The target is an HTH hxlR-type domain-containing protein.

Target sequence: MKKITSKSGCAVETTLSVIGGTWKPIILFRLLLGKMRFMQLAHSIPSVTQRMLTLQLRELECDGVILRTIYPEVPPRVEYELTELGFSLQPILEMMNDWGRNYQKINEVSNDNLDIT

Starting minibinder: MTNKEAVELEEKILKALLEKGELKLFYKLADAYEFVSAFYYDEENGINDTYEKDEAELEEIFSWVKELAEEFL

The two are predicted to dock like this:
């Protein structure tokens, strides 16, 4: 089990230890829509390699925010879904997305206003 | 052993484990299968970025798979 510590004394650091990095918030955001097979996730995030996706999913499973179900068939069918703990991140993930959209709009307006010479 | 050879051998072992009802070992090997398959698939698409840590894990899996093949095949 992962030992969770906070060097800053700020709980945001703890949150980042679970969902920080390039791919983890995106993976979790996709899983808000429901259970997904590995290749469904991979196709929904076209910039991630399968190797990297596998590594990210292992870490998320270790931290208890996703559940991995393996079906006994060959080749194995593997499905991923949010745990109850994983779903508790939904308001955070949605607010991250909303903030990002708004930031994009600010940059569109700011770029238009940069015609000042 | 190549990642392709490991995937092929793992599928044979996984099938044998199912036939024998060795489900605990099946699930453990299925973890390794997913890891190796991801590297194999990326290689088939021209993606060959491998770190020292990943190579070590692959070699451990290859060694284990060879042992399982001797036991179950």
């Amino acid at each position: 089990m992962k030992k969770i510590t906070s060097k800053s004394g700020c709980a945001v650091e703890t949150t980042l230890s679970v969902i920080g990095g390039t791919w983890k918030p995106i993976i979790l955001f996709r899983l808000l829509l429901g259970k997904m097979r590995f290749m469904q996730l991979a196709h929904s995030i076209p910039s991630v390699t399968q190797r990297m996706l596998t590594l990210q999913l292992r870490e998320l499973e270790c931290d208890g925010v996703i559940l991995r179900t393996i079906y006994p068939e060959v080749p194995p069918r593997v499905e991923y879904e949010l745990t109850e703990l994983g779903f508790s991140l939904q308001p955070i993930l949605e607010m991250m997305n909303d903030w990002g959209r708004n930031y994009q709009k600010i940059n569109e307006v700011s770029n238009d206003n940069l015609d000042i010479t | 052993m190549t990642n392709k050879e490991a995937v092929e051998l793992e599928e044979k072992i996984l099938k044998a484990l199912l036939e024998k009802g060795e489900l605990k070992l099946f699930y453990k090997l299925a973890d390794a299968y997913e890891f190796v398959s991801a590297f194999y698939y990326d290689e088939e698409n021209g993606i060959n970025d491998t770190y020292e840590k990943d190579e070590a894990e692959l070699e451990e899996i290859f060694s284990w798979v060879k042992e399982l093949a001797e036991e179950f095949l």

Every structure and binding outcome here comes from computation, not from experiment.

## Design 1: A38V

A38V is predicted to be harmful. In the binder's second helix, A38 rests against target Q50. Valine keeps that contact and also reaches target F38, but binder D42, a turn away, loses its hydrogen bonds to the backbone of target Q50 and R51. Binder L18 also leaves target E73. The branched side chain probably needs more room than this close approach allows. The starting sequence remains the working design.

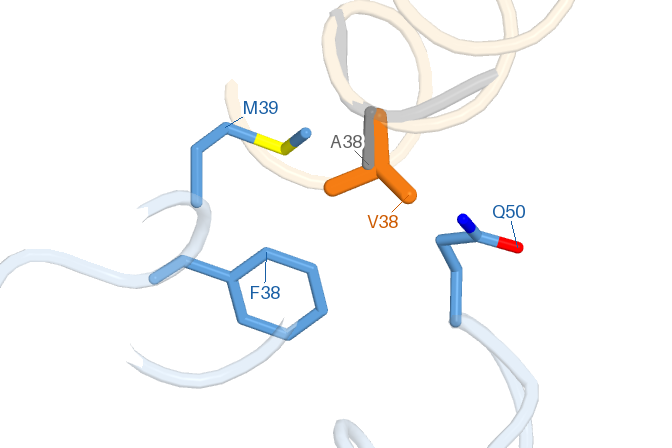
A38V near target F38, M39 and Q50, with the old binder laid onto the new pose, the old side chain gray, the new one orange and target residues blue. These views use one predicted model apiece and draw its polar contacts as dashes; some don't hold up in repeat predictions, and the text doesn't count them.

## Design 2: E34Q

The change E34Q is predicted to be helpful. Binder E34, in helix 2, forms a salt bridge with target R68, hydrogen-bonds to target Y80 and lies against target V78. Glutamine has nearly the same shape and keeps these partners, with a hydrogen bond replacing the salt bridge. Binder D42 also gains contact with target T49. A neutral amide may be cheaper to shield from water here than a carboxylate. E34Q enters the working design.

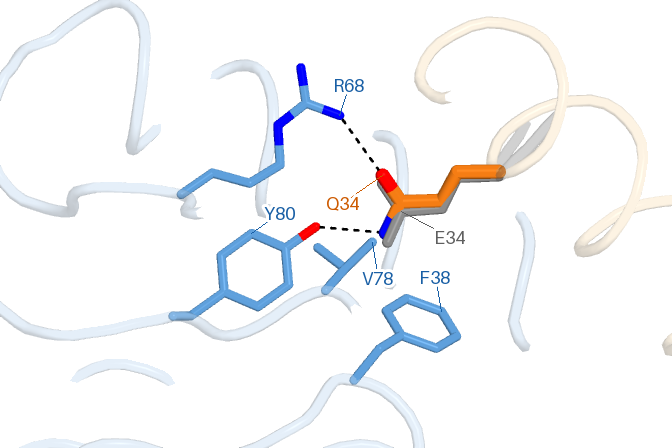
E34Q among target F38, R68, V78 and Y80.

## Design 3: L18R/D49E

Together, L18R/D49E are predicted to be harmless, though no improvement. In binder helix 1, arginine exchanges L18's nonpolar contact with target P72 for a hydrogen bond to that proline's backbone. In the binder's loop, D49's backbone hydrogen bond to target R51 gives way to a marginal contact from glutamate. The gain and loss may cancel, or both may matter little. Neither change is kept.

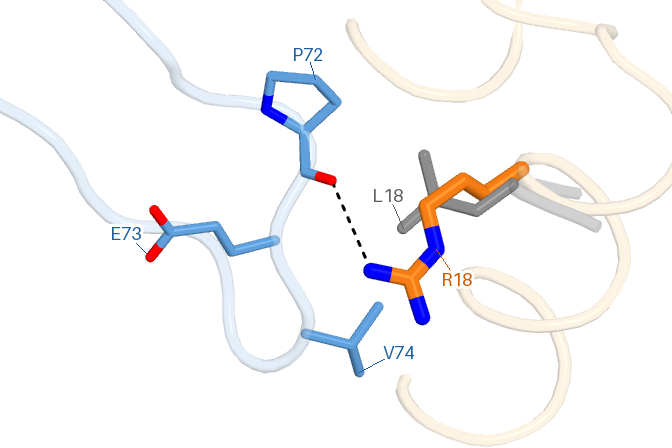
L18R beside target P72, E73 and V74.

## Design 4: L14K/D42Q

L14K/D42Q is predicted to be very harmful. In the working design, binder L14 in helix 1 lies against target V74 and P76. Binder D42 hydrogen-bonds to the backbone of target Q50 and R51 and pairs with the latter's charge. The variant cannot be placed reliably on the target, so its contacts are unknown. Adding charge at a nonpolar patch and removing it from a polar anchor could each hurt, and both changes are dropped.

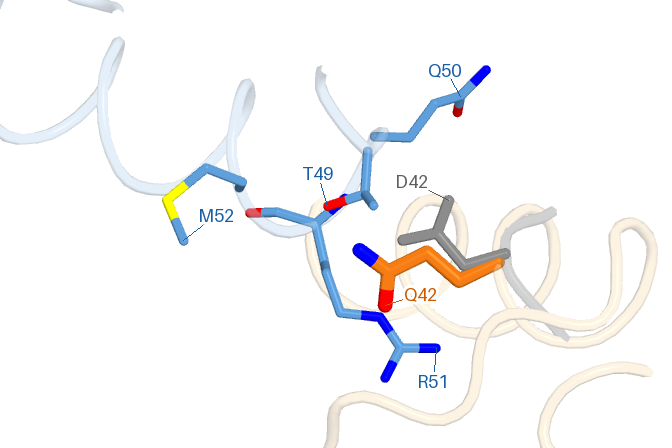
D42Q near target T49, Q50, R51 and M52, with the variant laid onto the earlier design's pose.

## Design 5: L23V/A30M

The pair L23V/A30M is predicted to be harmful. Both sit in binder helix 2. L23 only grazes target P72, and valine has no consistent partner. Methionine meets target I70 and P76 just as A30 does, but binder F26 loses target E73 and binder Y33 loses target P75, while binder Y41 picks up target M39. The longer side chain may wedge the surfaces apart, although this pair cannot establish that. The working design stays as it is.

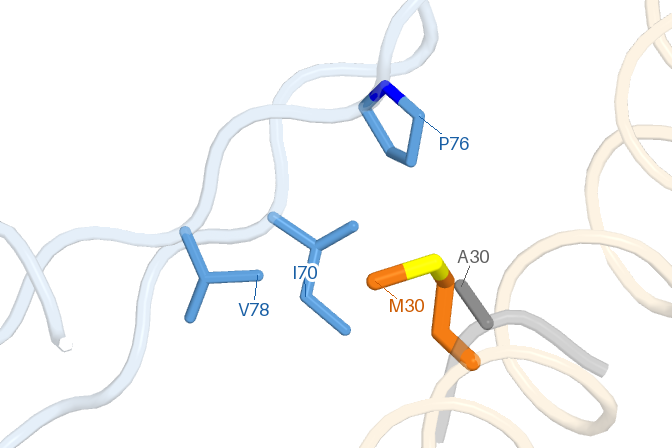
A30M with target I70, P76 and V78.

## Design 6: L14M/Q34I

Combining L14M/Q34I is predicted to be helpful. Isoleucine gives up the binder glutamine's hydrogen bonds to target R68 and Y80 and instead nestles against target R68, I70 and V78. Binder M14 keeps leucine's contact with target P76 but not V74, and binder F26 loses target E73. A nonpolar side chain plausibly suits the patch around target I70 and V78, but neither change is tested alone. Both join the working design.

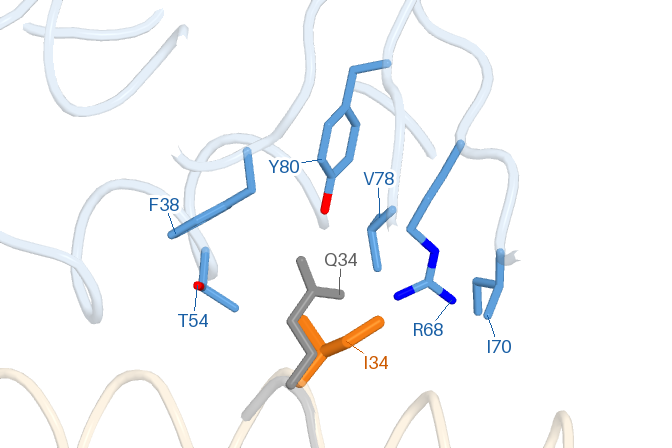
Q34I surrounded by target F38, T54, R68, I70, V78 and Y80.

## Design 7: D42E/E43A

D42E/E43A is predicted to be severely harmful. Binder E42 hydrogen-bonds to target T49 and the R51 backbone, but lacks aspartate's bond to the target Q50 backbone and its salt bridge with R51. In the binder's loop, I47 loses target T49 and D49 loses its backbone bond to target R51. Binder E43 only brushes that arginine, and alanine makes no lasting contact. The extra methylene at position 42 is therefore the likelier cause, since the charge there is unchanged. The pair is discarded.

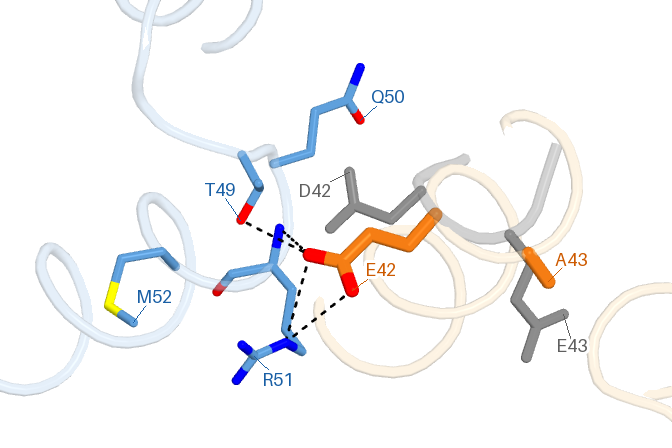
D42E and E43A near target T49, Q50, R51 and M52.

## Design 8: D42Q/E57I

The prediction for D42Q/E57I is that it is harmful. Of binder D42's network, glutamine retains only the hydrogen bond to the target R51 backbone. In binder helix 3, isoleucine removes E57's salt bridge with target R58, and binder F35 loses that arginine too. New salt bridges, from binder D31 to target R58 and binder D54 to target R51, apparently do not compensate. Either change could be responsible, and neither is carried forward.

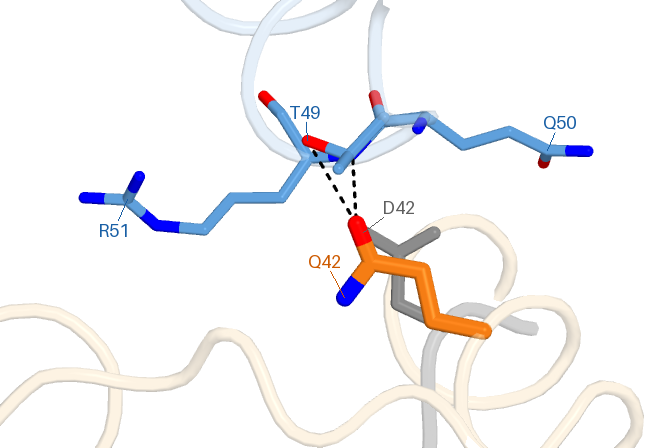
D42Q beside target T49, Q50 and R51.

## Design 9: L23M/Y41G

L23M/Y41G is predicted to be harmless, leaving the design about level. Binder M23 just reaches target P72, where leucine makes no stable contact, and glycine gives up most of binder Y41's contact with target Q50. Target R51 gains a salt bridge from binder D54 and loses the backbone bond from binder D49. These look like small exchanges at the interface's edge, and the working design is unchanged.

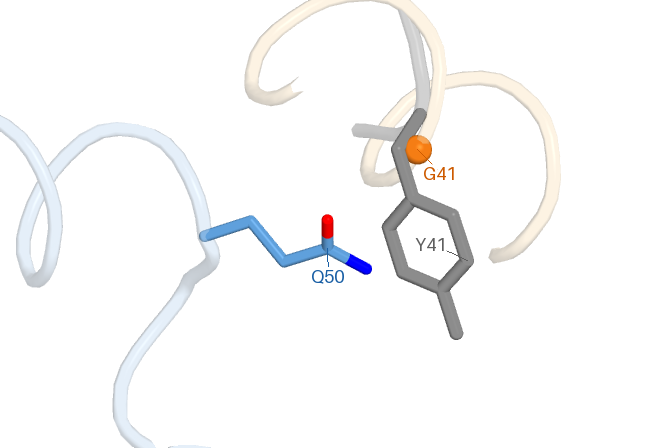
Y41G next to target Q50.

## Design 10: Y41G

On its own, Y41G is predicted to be harmless. The tyrosine in binder helix 2 leans on target Q50, whereas glycine hardly reaches it, and no other contacts shift. Removing a whole aromatic ring without a clear cost suggests that this contact contributes little. With no gain either, the working design keeps Y41.

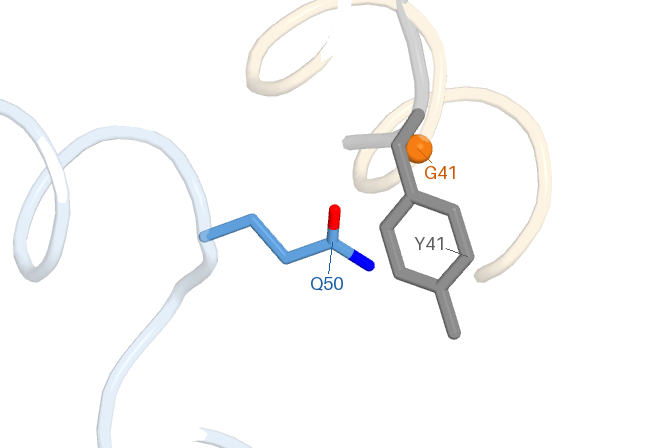
The Y41G change and target Q50.

## Design 11: Y27V/A38E

The changes Y27V/A38E are predicted to be very harmful. Valine keeps little of binder Y27's contact with target I70. Binder E38 touches target F38 as well as Q50, while binder D42 loses target T49 and its bonds to the target Q50 and R51 backbone. A38V breaks the same bonds, which suggests that bulk at position 38 is a problem whether charged or not. The shortened side chain at 27 may add to the damage. Both are left behind.

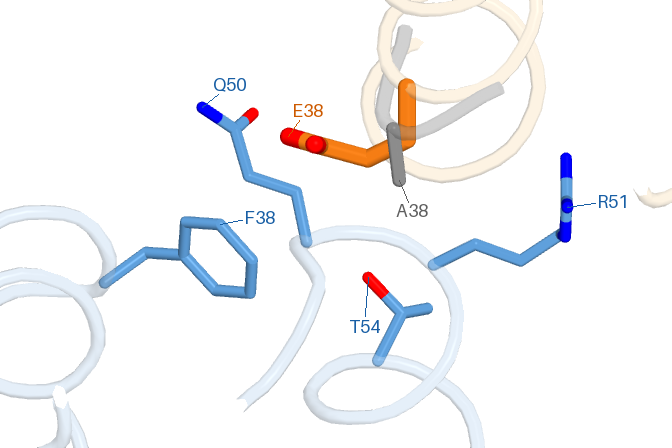
A38E among target F38, Q50, R51 and T54.

## Design 12: F39V

F39V is predicted to be harmless but brings no advantage. In binder helix 2, F39 lies against target R51 and hydrogen-bonds to it through its own backbone. Valine keeps the contact without the bond. Binder D49 and D54 gain salt bridges to that arginine, perhaps offsetting the loss, while binder F35 leaves target R58. The ring seems dispensable, but the change is not adopted.

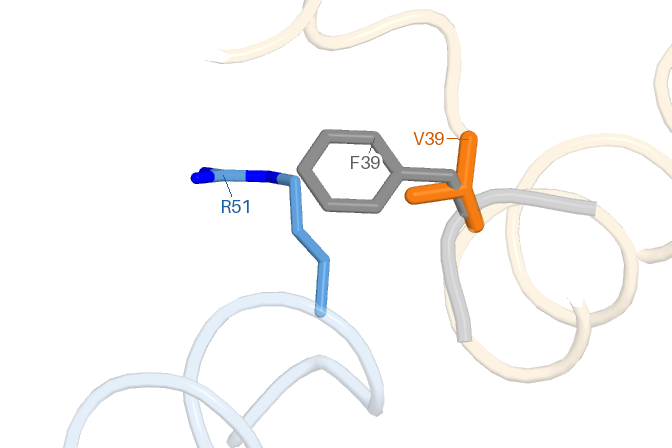
F39V alongside target R51.

## Design 13: A30M

A30M alone is predicted to be strongly harmful. Methionine still touches target I70 and P76, and binder Y33 again loses target P75. That modest difference in contacts does not explain so large a penalty. Crowding is a reasonable inference, since both designs containing M30 do worse than their alanine counterparts. The working design retains A30.

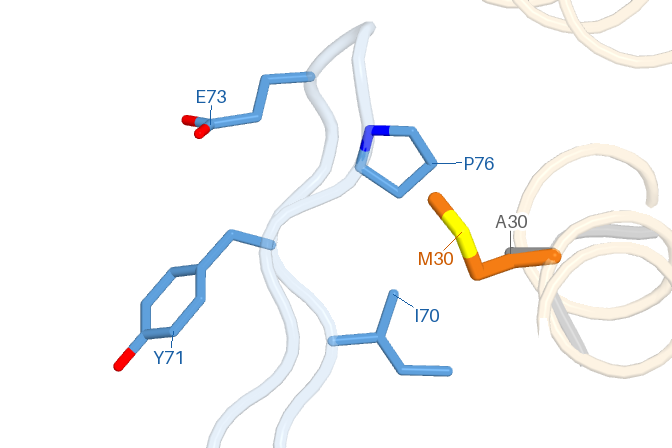
A30M near target I70, Y71, E73 and P76.

## Design 14: K15E/Y27F

Making K15E/Y27F is predicted to be neutral. Position 15 in binder helix 1 touches target V74 with either charge, suggesting that charge matters little there. Binder F27 preserves tyrosine's contact with target I70 and adds target P72, so the ring appears sufficient without its hydroxyl. Neither change enters the working design.

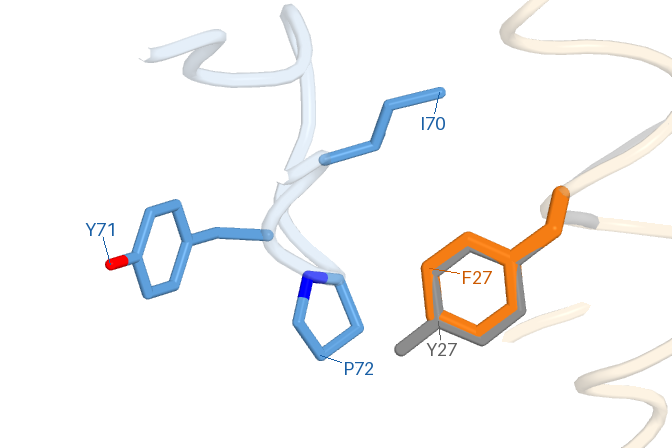
Y27F with target I70, Y71 and P72.

## Design 15: Y41G/Y51T

Y41G/Y51T is predicted to be helpful. Glycine again surrenders most of the contact with target Q50. In the binder's loop, Y51 has no regular target partner, and threonine only skims target R51. Around that arginine, however, binder D49 trades its backbone hydrogen bond for a salt bridge, and binder D54 gains both close contact and a salt bridge.

Because Y41G alone is neutral on the same background, the benefit points to Y51T, by itself or together with glycine. A smaller loop residue may let the acids settle around target R51. Similar bridges appear with F39V without a benefit, though, so they cannot be the whole explanation. Both changes are kept.

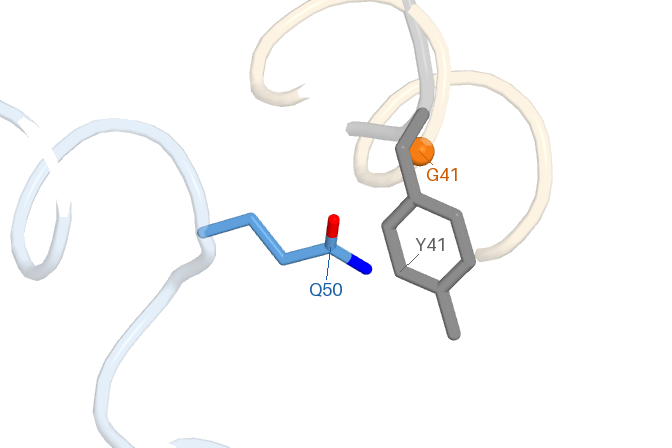
Y41G shown with target Q50.

## Design 16: D31T

The single change D31T is predicted to be harmless, with no real gain. Binder D31, in helix 2, forms a salt bridge with target R68, and threonine instead hydrogen-bonds to that arginine and rests against it. A neutral polar partner seems to serve about as well as a charged one. The working design keeps D31.

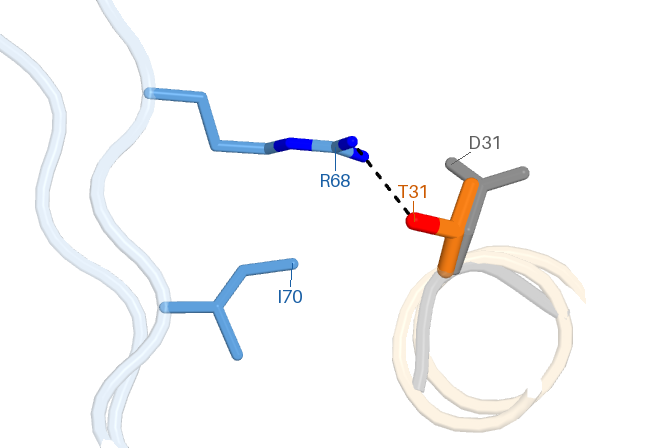
D31T beside target R68 and I70.

## What the predictions favor

The best design overall is design 15, which carries L14M/E34I/Y41G/Y51T relative to the start. It is predicted to bind far better than the starting sequence, and its interface is modelled with confidence.

Final sequence: MTNKEAVELEEKIMKALLEKGELKLFYKLADAYIFVSAFYGDEENGINDTTEKDEAELEEIFSWVKELAEEFL

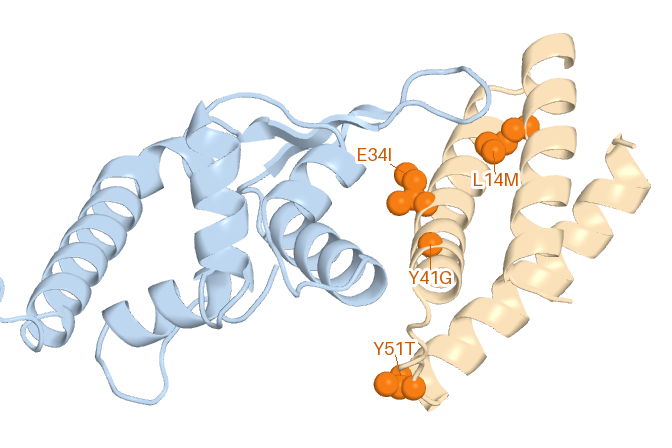
The whole final complex, with the target pale blue, the binder pale orange and side chains that differ from the start as orange spheres.

Binder helix 2 carries most of the interface. The predictions favor aspartate at position 42, where a short carboxylate can reach the backbone of target Q50 and R51. Every design with glutamine or glutamate there fares worse, although each includes another change. They also favor alanine at binder positions 30 and 38, where the surfaces seem to approach too closely for more bulk. At position 34 an uncharged residue is preferred: glutamine improves on glutamate, and isoleucine, together with M14, improves further.

Around this core, nonpolar and aromatic side chains at binder positions 14, 18, 26, 27 and 33 cover the target stretch from I70 to P76. Acids face the target's arginines, with binder D49 and D54 at target R51, binder E57 at target R58 and binder D31 at target R68. There is room for threonine at binder position 31, valine at 39 and glycine at 41. What the predictions advise against is enlarging binder A30 or A38, or replacing D42, and, less certainly, placing lysine at 14 or removing the ring at 27.